# Mutations in a minibinder against a plasmid maintenance system killer protein

The target is the plasmid maintenance system killer protein from Candidatus Fraserbacteria.

Target sequence: MVTCLVAIRGFKDKGLRELFNHGRTGKIARSHYAKSLMILDFLNAMGDISDCYGRFEFHKLKGKRKGEYAMSISGNYRICFKWDGKDVYDLQYKDYH

Starting binder sequence: MRRRERRQVLRPRLSRREIRRAFEEARRAVREGRATLSFEMEGGIAILTLREGEPSPLSVPNLLRRLEIYEEAYRAAQ

Predicted complex (target, then binder):
């Protein structure tokens, strides 16, 4: 009953939502499925945002993306998300090239 | 709280039969309906963790598909 674990509150990205909920999507490269799901399952089961340190190249974004964080999938691809002090939300799959 | 209870450590060079067996054990645990799942893979070693006691918003079919995807990824990394 106590919400000791972080949860994913929602996705901004339809591809990530489909992948998370159904294990398939036409919007994300199949070679990225396992790593993306590792990241998502980690975020949905961690105890606090501090558990992200040292994992998946976790880092804060700055400037106009203040309040956003990123984790690396492969190459230039990232999962970006926001943190409200309790849960993660607005998850996105992004290509940074 | 007491434990991230069932950890399976998948070392390098497991046979195809050994890999299938490990993931079938995980599938059995998932079908019992009470586990969250995490998977880590680095340097040819994988750790599959099943945590009891946390209700998951993920359905059993969804978790089983996770295991399919993770098994494929692990085999491809060998």
């Amino acid at each position: 009953m106590v919400t000791c674990l972080v949860a994913i509150r929602g996705f901004k990205d339809k591809g990530l939502r489909e992948l998370f909920n159904h294990g398939r999507t036409g919007k994300i490269a199949r070679s990225h499925y396992a790593k993306s799901l590792m990241i998502l399952d980690f975020l949905n089961a961690m105890g606090d945002i501090s558990d992200c340190y040292g994992r998946f190249e976790f880092h804060k974004l700055k400037g106009k993306r203040k309040g956003e964080y990123a984790m690396s999938i492969s190459g230039n691809y990232r999962i970006c998300f926001k943190w409200d002090g309790k849960d993660v939300y607005d998850l996105q799959y992004k290509d940074y090239h | 709280m007491r434990r991230r209870e069932r950890r399976q450590v998948l070392r390098p060079r497991l046979s195809r039969r050994e890999i299938r067996r490990a993931f079938e054990e995980a599938r059995r645990a998932v079908r019992e309906g009470r586990a969250t799942l995490s998977f880590e893979m680095e340097g040819g070693i994988a750790i599959l963790t099943l945590r009891e006691g946390e209700p998951s918003p993920l359905s059993v079919p969804n978790l089983l598909r996770r295991l399919e995807i993770y098994e494929e990824a692990y085999r491809a990394a060998q």

All structures and effects here are computational, with predictions rather than assays deciding each outcome.

## 1. F39M, N62Q, Y70R

Were the binder to take on F39M, N62Q and Y70R, the predicted result would be a large loss of binding relative to the starting design, which remains the reference (the best design so far). In the reference, the binder's Phe39, on strand 2, rests against target Met38. On its second helix, Asn62 hydrogen-bonds to the backbone of target Phe20 and Asn21, while Tyr70 lies against target Leu37 and Met38 and hydrogen-bonds to their backbone and to Asp41. Arginine may be a poor substitute for that ring, but the mutant cannot be placed reliably on the target.

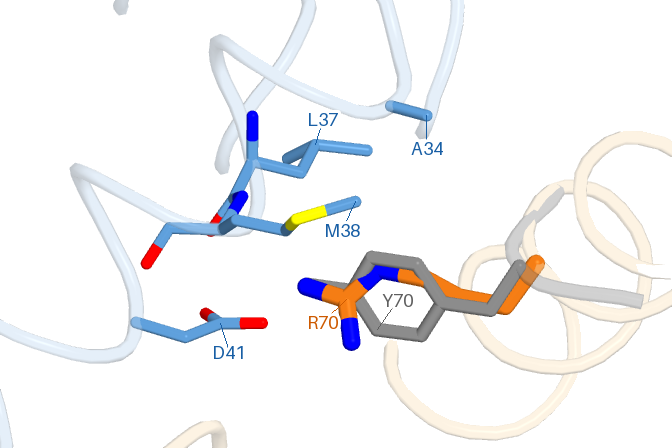
Y70R is overlaid on the reference pose near target Leu37, Met38 and Asp41, with the old side chain gray, the new one orange and target residues blue. The close-ups each come from a single predicted structure, whose polar contacts are dashed; the description keeps to bonds found in a majority of the models.

## 2. L58I, A73I

With L58I and A73I, the binder is predicted to bind more weakly than the reference, which stands. Binder loop residue 58 still meets target Phe20, and Ile73 turns a marginal contact with target Ala34 into close packing. However, the pose shifts, perhaps to accommodate the branched side chains. The binder gains contacts with target Asp41 and Leu5, but its Met41 leaves target Met38, its Arg65 leaves target Gly23, and its Asn62 loses the bond to target Phe20.

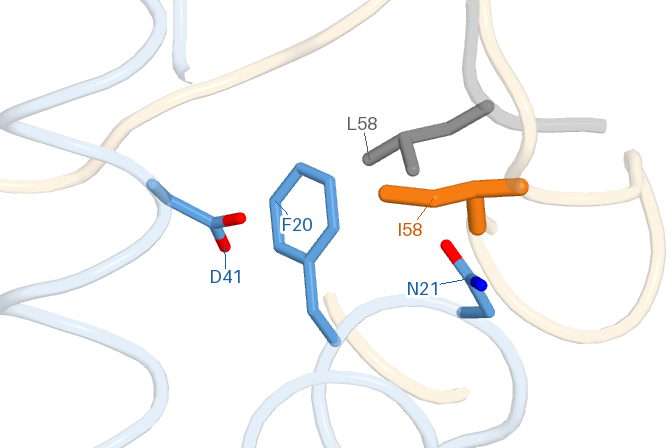
L58I is shown with target Phe20, Asn21 and Asp41.

## 3. R65Q, I69Q, Y70F

The R65Q, I69Q and Y70F mutations severely compromise predicted affinity and are not kept. In the reference, binder Arg65 lies against target Gly23, and binder Ile69 fills a largely nonpolar patch formed by target Gly23, Tyr33, Ala34 and Leu37. No dependable pose emerges. Plausibly, Gln69 brings a polar amide into that patch while Phe70 lacks the hydroxyl needed to bond with target Asp41.

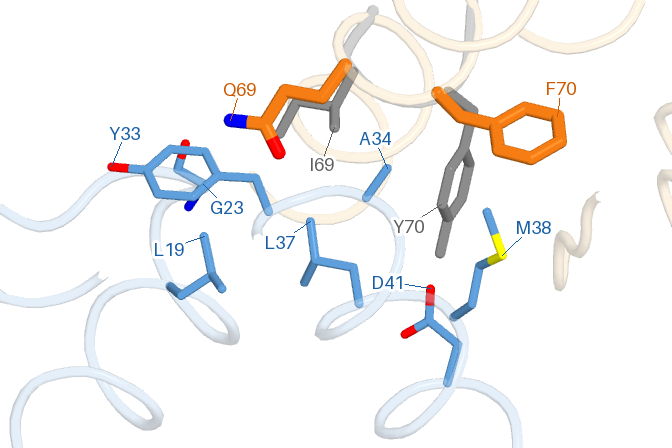
I69Q and Y70F are overlaid on the reference pose near target Tyr33, Ala34, Leu37 and Asp41.

## 4. R65T, R66W

Introducing R65T and R66W would cause a large predicted loss of binding, so the reference stays. Binder Arg66 forms a salt bridge with target Asp41, hydrogen-bonds to the backbone of target Phe20, and lies against both residues and Leu37. Tryptophan cannot supply the charge, and threonine at binder position 65 is short and less suited to a helix. Either could matter, as the mutant's placement is uncertain.

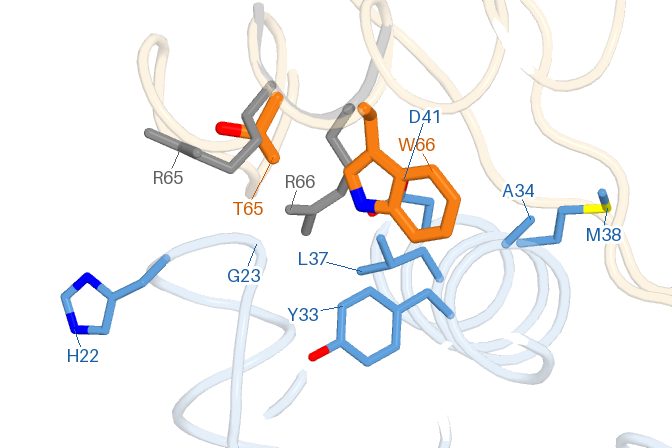
R66W and R65T are overlaid on the reference pose near target Gly23, Leu37 and Asp41.

## 5. N62H, R66K

The N62H, R66K mutant binds more weakly than the reference in the model and is set aside. Binder His62 bonds to the backbone of target Asn21 but not Phe20. Binder Lys66 preserves the salt bridge with target Asp41 but loses arginine's packing and backbone bond, which suggests that charge is only part of arginine's role. Binder Leu58 also leaves target Phe20, and binder Tyr70 loses its bond to target Leu37.

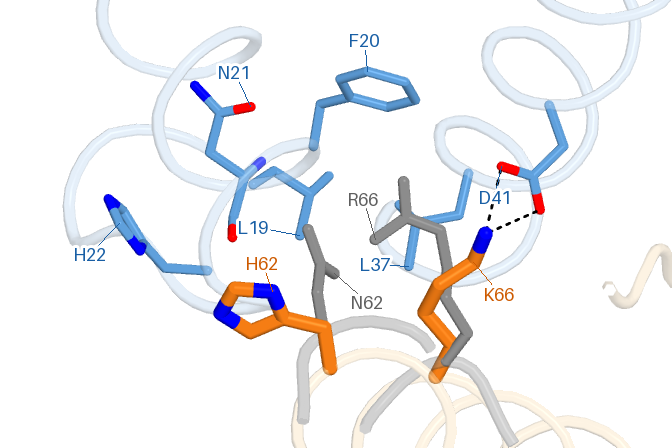
R66K and N62H are shown with target Phe20, Asn21, Leu37 and Asp41.

## 6. R16E, E32R, M41F

The R16E, E32R and M41F mutations boost predicted affinity, and this mutant becomes the reference. Binder positions 16 and 32, on helix 1, make no stable target contact before or after. Phe41, on the binder's strand 2, gives up methionine's packing with target Met38. Binder Arg66 also loses its packing with target Phe20, and binder Tyr70 its bond to target Leu37. The contacts do not explain the gain.

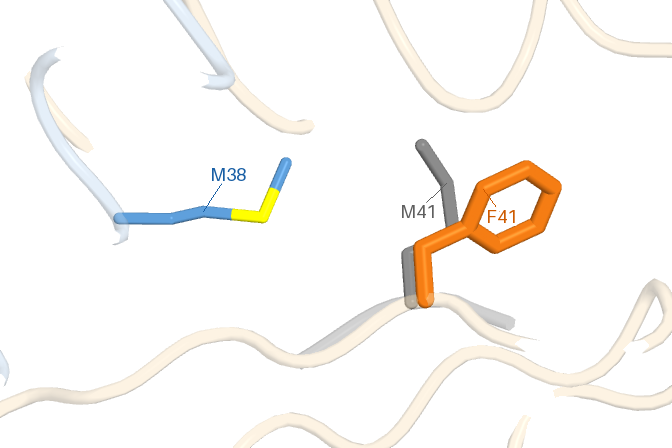
M41F is shown with target Met38.

## 7. L37I, P57V, E72L

Were the binder to acquire L37I, P57V and E72L, predicted binding would fall sharply, leaving the reference in place. The binder's own Leu37 has no stable target contact, its Pro57 grazes target Asn44, and its Glu72 forms a salt bridge with target Arg30. Leucine cannot form that bridge, and replacing proline may loosen the loop, though the model finds no trustworthy pose to confirm either explanation.

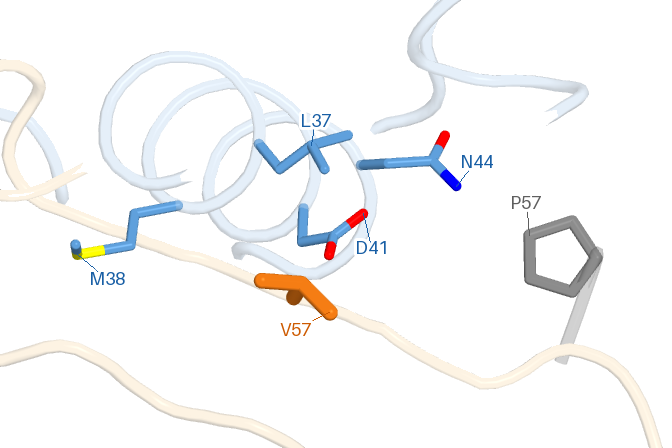
P57V is overlaid on the reference pose near target Asp41 and Asn44.

## 8. F39I, N62Y

Carrying F39I and N62Y, the binder is expected to bind far more weakly than the reference, which is retained. Isoleucine replaces the binder ring that rests against target Met38, and a bulky tyrosine replaces the small amide that bonds to the backbone of target Phe20 and Asn21. Crowding there is possible, but the mutant's position is unresolved.

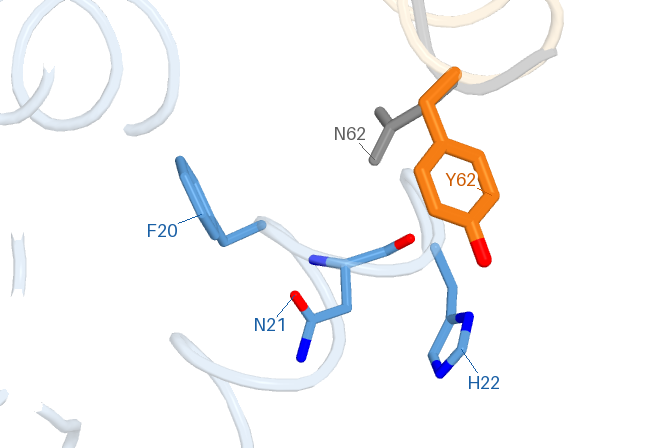
N62Y is shown with target Phe20, Asn21 and His22.

## 9. L37H, R66E

The L37H and R66E mutations greatly reduce predicted affinity and are dropped. No reliable complex is obtained. Glutamate at binder position 66 would face target Asp41 with a like charge, probably turning a salt bridge into repulsion. Binder Leu37 has no lasting target contact, but a polar histidine there could disturb the binder's fold.

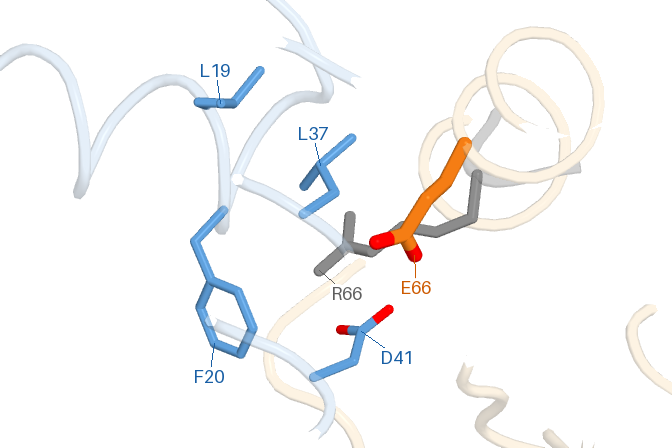
R66E is shown with target Phe20, Leu37 and Asp41.

## 10. E40N, R65Q, I69Q

Adopting E40N, R65Q and I69Q would bring a large predicted loss of binding, so the reference is unchanged. Neutral asparagine cannot keep binder Glu40's salt bridge with target Arg55. Binder Arg65 bonds to the backbone of target Gly23 in this reference, although it sits near the like charges of target Arg24 and Arg30. Any relief from removing its charge may be outweighed by the lost bridge or by polar Gln69 in the nonpolar patch. The pose is again uncertain.

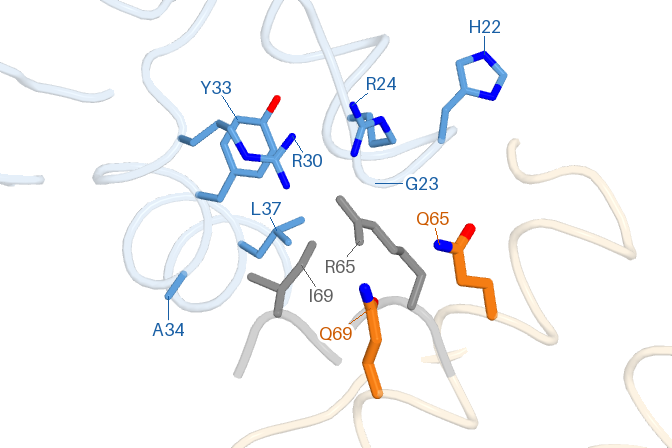
R65Q and I69Q are shown with target Gly23, Arg24, Arg30, Tyr33 and Leu37.

## 11. E54A, R66T

The E54A, R66T mutant is predicted to bind far more weakly than the reference and is discarded. Glu54, in a binder loop, only brushes target Leu5. The likelier cause is therefore binder Thr66, which is uncharged and probably too short to reach target Asp41, although no credible pose is available to show this.

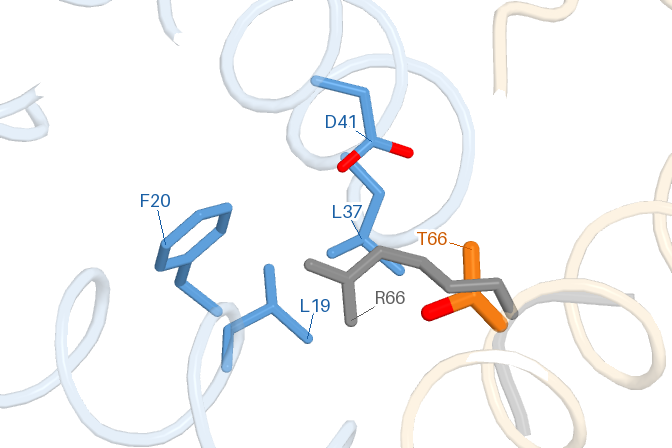
R66T is shown with target Phe20, Leu37 and Asp41.

## 12. E40A, R66M

The E40A and R66M mutations sharply lower predicted affinity, and the reference holds. They remove the binder's salt bridges to target Arg55 and Asp41, respectively. Methionine has much of arginine's reach but neither its charge nor its hydrogen-bond donors, which may help explain why the model cannot settle on a complex.

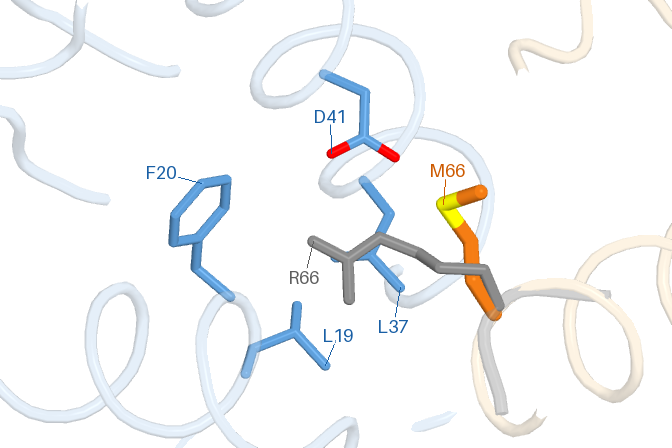
R66M is overlaid on the reference pose near target Phe20, Leu37 and Asp41.

## 13. P57S, L58N, E72K

Were P57S, L58N and E72K introduced, the computed result would be a large loss of binding, so none is kept. The pose shifts, and none of the new side chains holds a target contact. The more polar binder loop loses its packing with target Phe20, and the charge reversal at binder position 72 ends the salt bridge with target Arg30. Binder Tyr70 gains backbone bonds to target Leu37 and Met38, apparently too little to compensate.

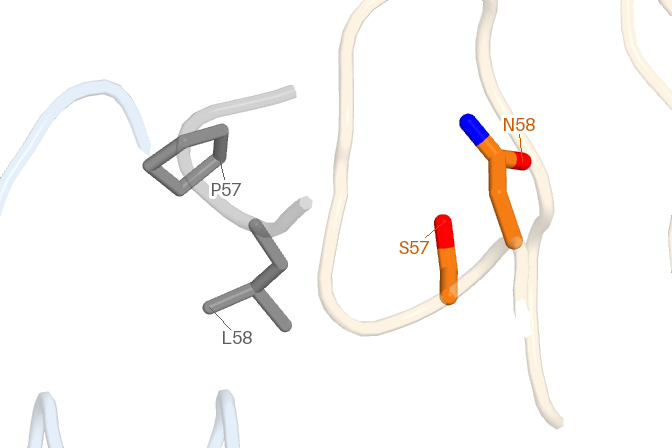
L58N and P57S are shown with the old binder laid onto the new pose and no target residue close enough to draw.

## 14. L37R, L58F, R66E

With L37R, L58F and R66E, modelled binding is far weaker than for the reference, which stays. Binder Glu66 would again confront target Asp41. In addition, a larger ring replaces the binder leucine beside target Phe20, and strand 2 gains a charge at a position without stable target contacts. The mutant cannot be positioned with confidence, and these effects cannot be separated.

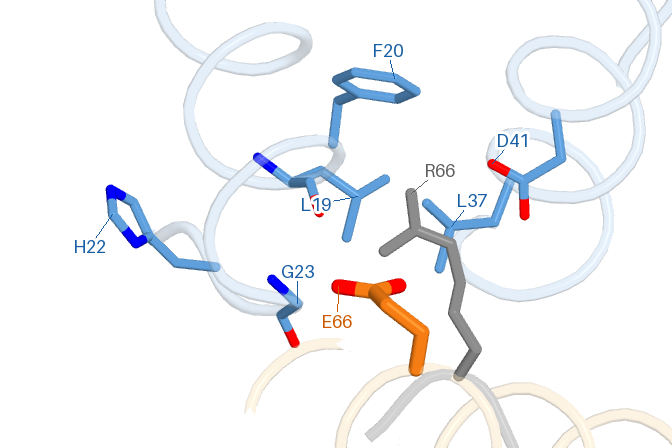
R66E is overlaid on the reference pose near target Phe20, Leu37 and Asp41.

## 15. N62Q, R66W, Y70V

The N62Q, R66W and Y70V mutations severely compromise predicted affinity and are not carried forward. Binder Arg66 and Tyr70 both engage target Asp41, and neither replacement can reproduce the original interaction. Valine also offers less surface to target Ala34, Leu37 and Met38, while glutamine lengthens the binder side chain facing target Asn21. These changes plausibly account for the lack of a defined pose.

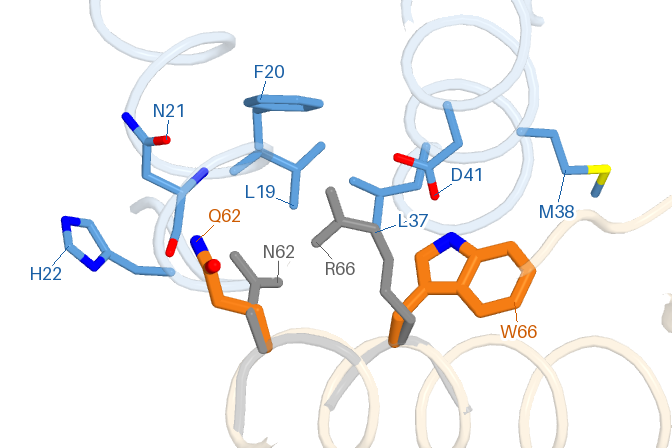
R66W and N62Q are overlaid on the reference pose near target Phe20, Asn21 and Asp41.

## 16. R3A, N62S

Were the binder to take on R3A and N62S, predicted binding would improve, making this mutant the reference. Binder position 3 has no stable target contact in either form. Binder Ser62 keeps the backbone bond to target Asn21 while giving up that to Phe20. Binder Tyr70 regains its bond to target Leu37, although packing of binder Tyr70 with target Ala34 and of binder Arg66 with target Asp41 is lost. A small polar residue may fit position 62 better, but its effect is not isolated from R3A.

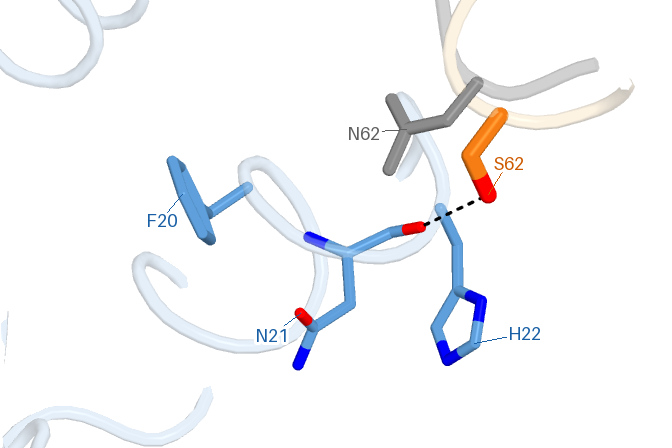
N62S is shown with target Phe20, Asn21 and His22.

## 17. F41D, I69Y

The F41D, I69Y mutant is predicted to bind far more weakly than the reference and is set aside. Binder Asp41 loses phenylalanine's faint contact with target Met38. Binder Tyr69 retains isoleucine's contacts, reaches target Arg30 and bonds to the backbone of target Gly23, a bond that binder Arg65 loses. Binder Ser62 and Arg66 also gain packing. The contacts alone do not explain the decline, though a charge near target Met38 or strain from the larger ring might.

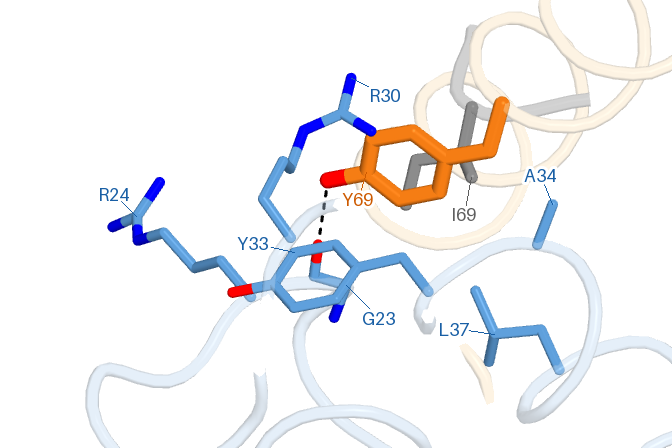
I69Y is shown with target Gly23, Arg30, Tyr33, Ala34 and Leu37.

## 18. R21E, R51D, S62H

The R21E, R51D and S62H mutations greatly weaken predicted affinity, and the reference stands. Binder position 21 stays clear of the target, and binder position 51 loses a marginal contact with target Ala45. Binder His62 only grazes target Asn21, without serine's hydrogen bond, and binder Leu58 leaves target Phe20. That separation also occurs in mutant 5, suggesting that histidine displaces the neighboring loop, though the charge reversals may contribute.

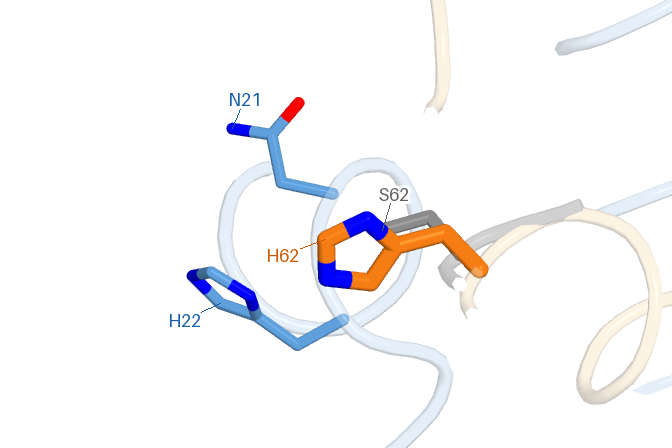
S62H is shown with target Asn21 and His22.

## 19. T36V, F41M

Introducing T36V and F41M would improve predicted binding, and this mutant becomes the reference. On the binder's strand 2, Val36 exchanges threonine's hydroxyl for a methyl group and gains a contact with target Ala45. The restored binder Met41 again lies against target Met38, and binder Pro57 now meets target Phe20. Broader nonpolar packing probably underlies the gain, though neither mutation is tested alone.

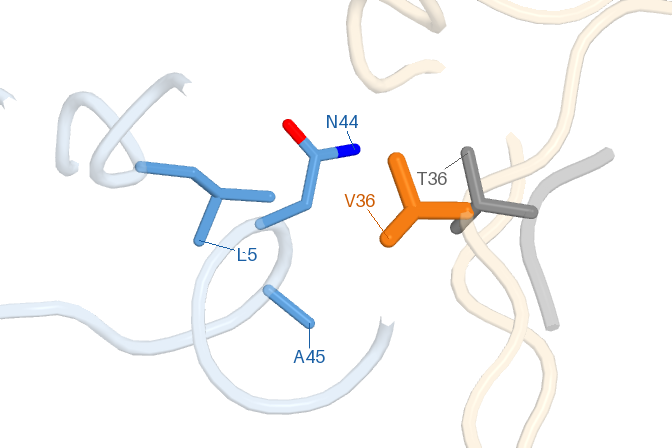
T36V is shown with target Leu5, Asn44 and Ala45.

## The final design

Mutant 19 is the best design overall. It differs from the start by R3A, R16E, E32R, T36V and N62S, has a confidently modelled interface, and is predicted to bind far better.

Final binder sequence: MRARERRQVLRPRLSEREIRRAFEEARRAVRRGRAVLSFEMEGGIAILTLREGEPSPLSVPSLLRRLEIYEEAYRAAQ

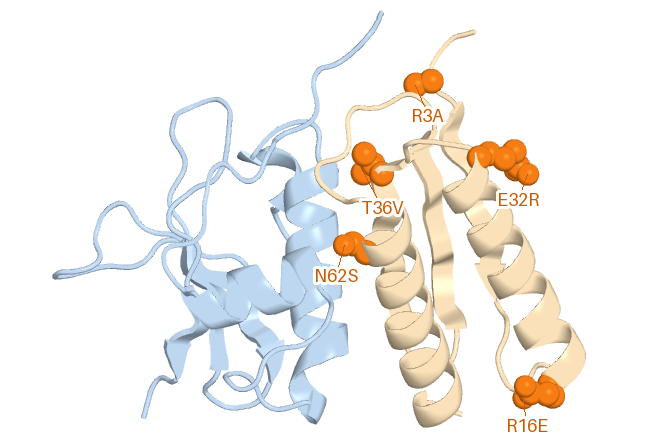
The final complex is shown with the target pale blue, the binder pale orange and side chains that differ from the start as orange spheres.

## What the predictions favor

The predictions favor a binder helix that presents Arg66 and Tyr70 to target Asp41 and Leu37, with a compact hydrophobic Ile69 against target Gly23, Tyr33, Ala34 and Leu37. Every mutant altering one of these binder positions fares worse, although always alongside other mutations. Binder position 62 appears to suit a small hydrogen-bonding residue, such as serine, facing the backbone of target Asn21.

Around this core, the favored binder places nonpolar side chains against target Phe20 (Pro57 and Leu58), Met38 (Phe39 and Met41) and Ala45 (Val36). It also keeps Glu40 opposite target Arg55, Glu72 near target Arg30, and Arg65 against target Gly23 despite nearby positive charges.

The predictions argue against neutral or acidic residues at binder position 66, bulky ones at 62, polar ones at 58 or 69, and removal of the salt bridges. Additional contacts alone do not guarantee stronger predicted binding.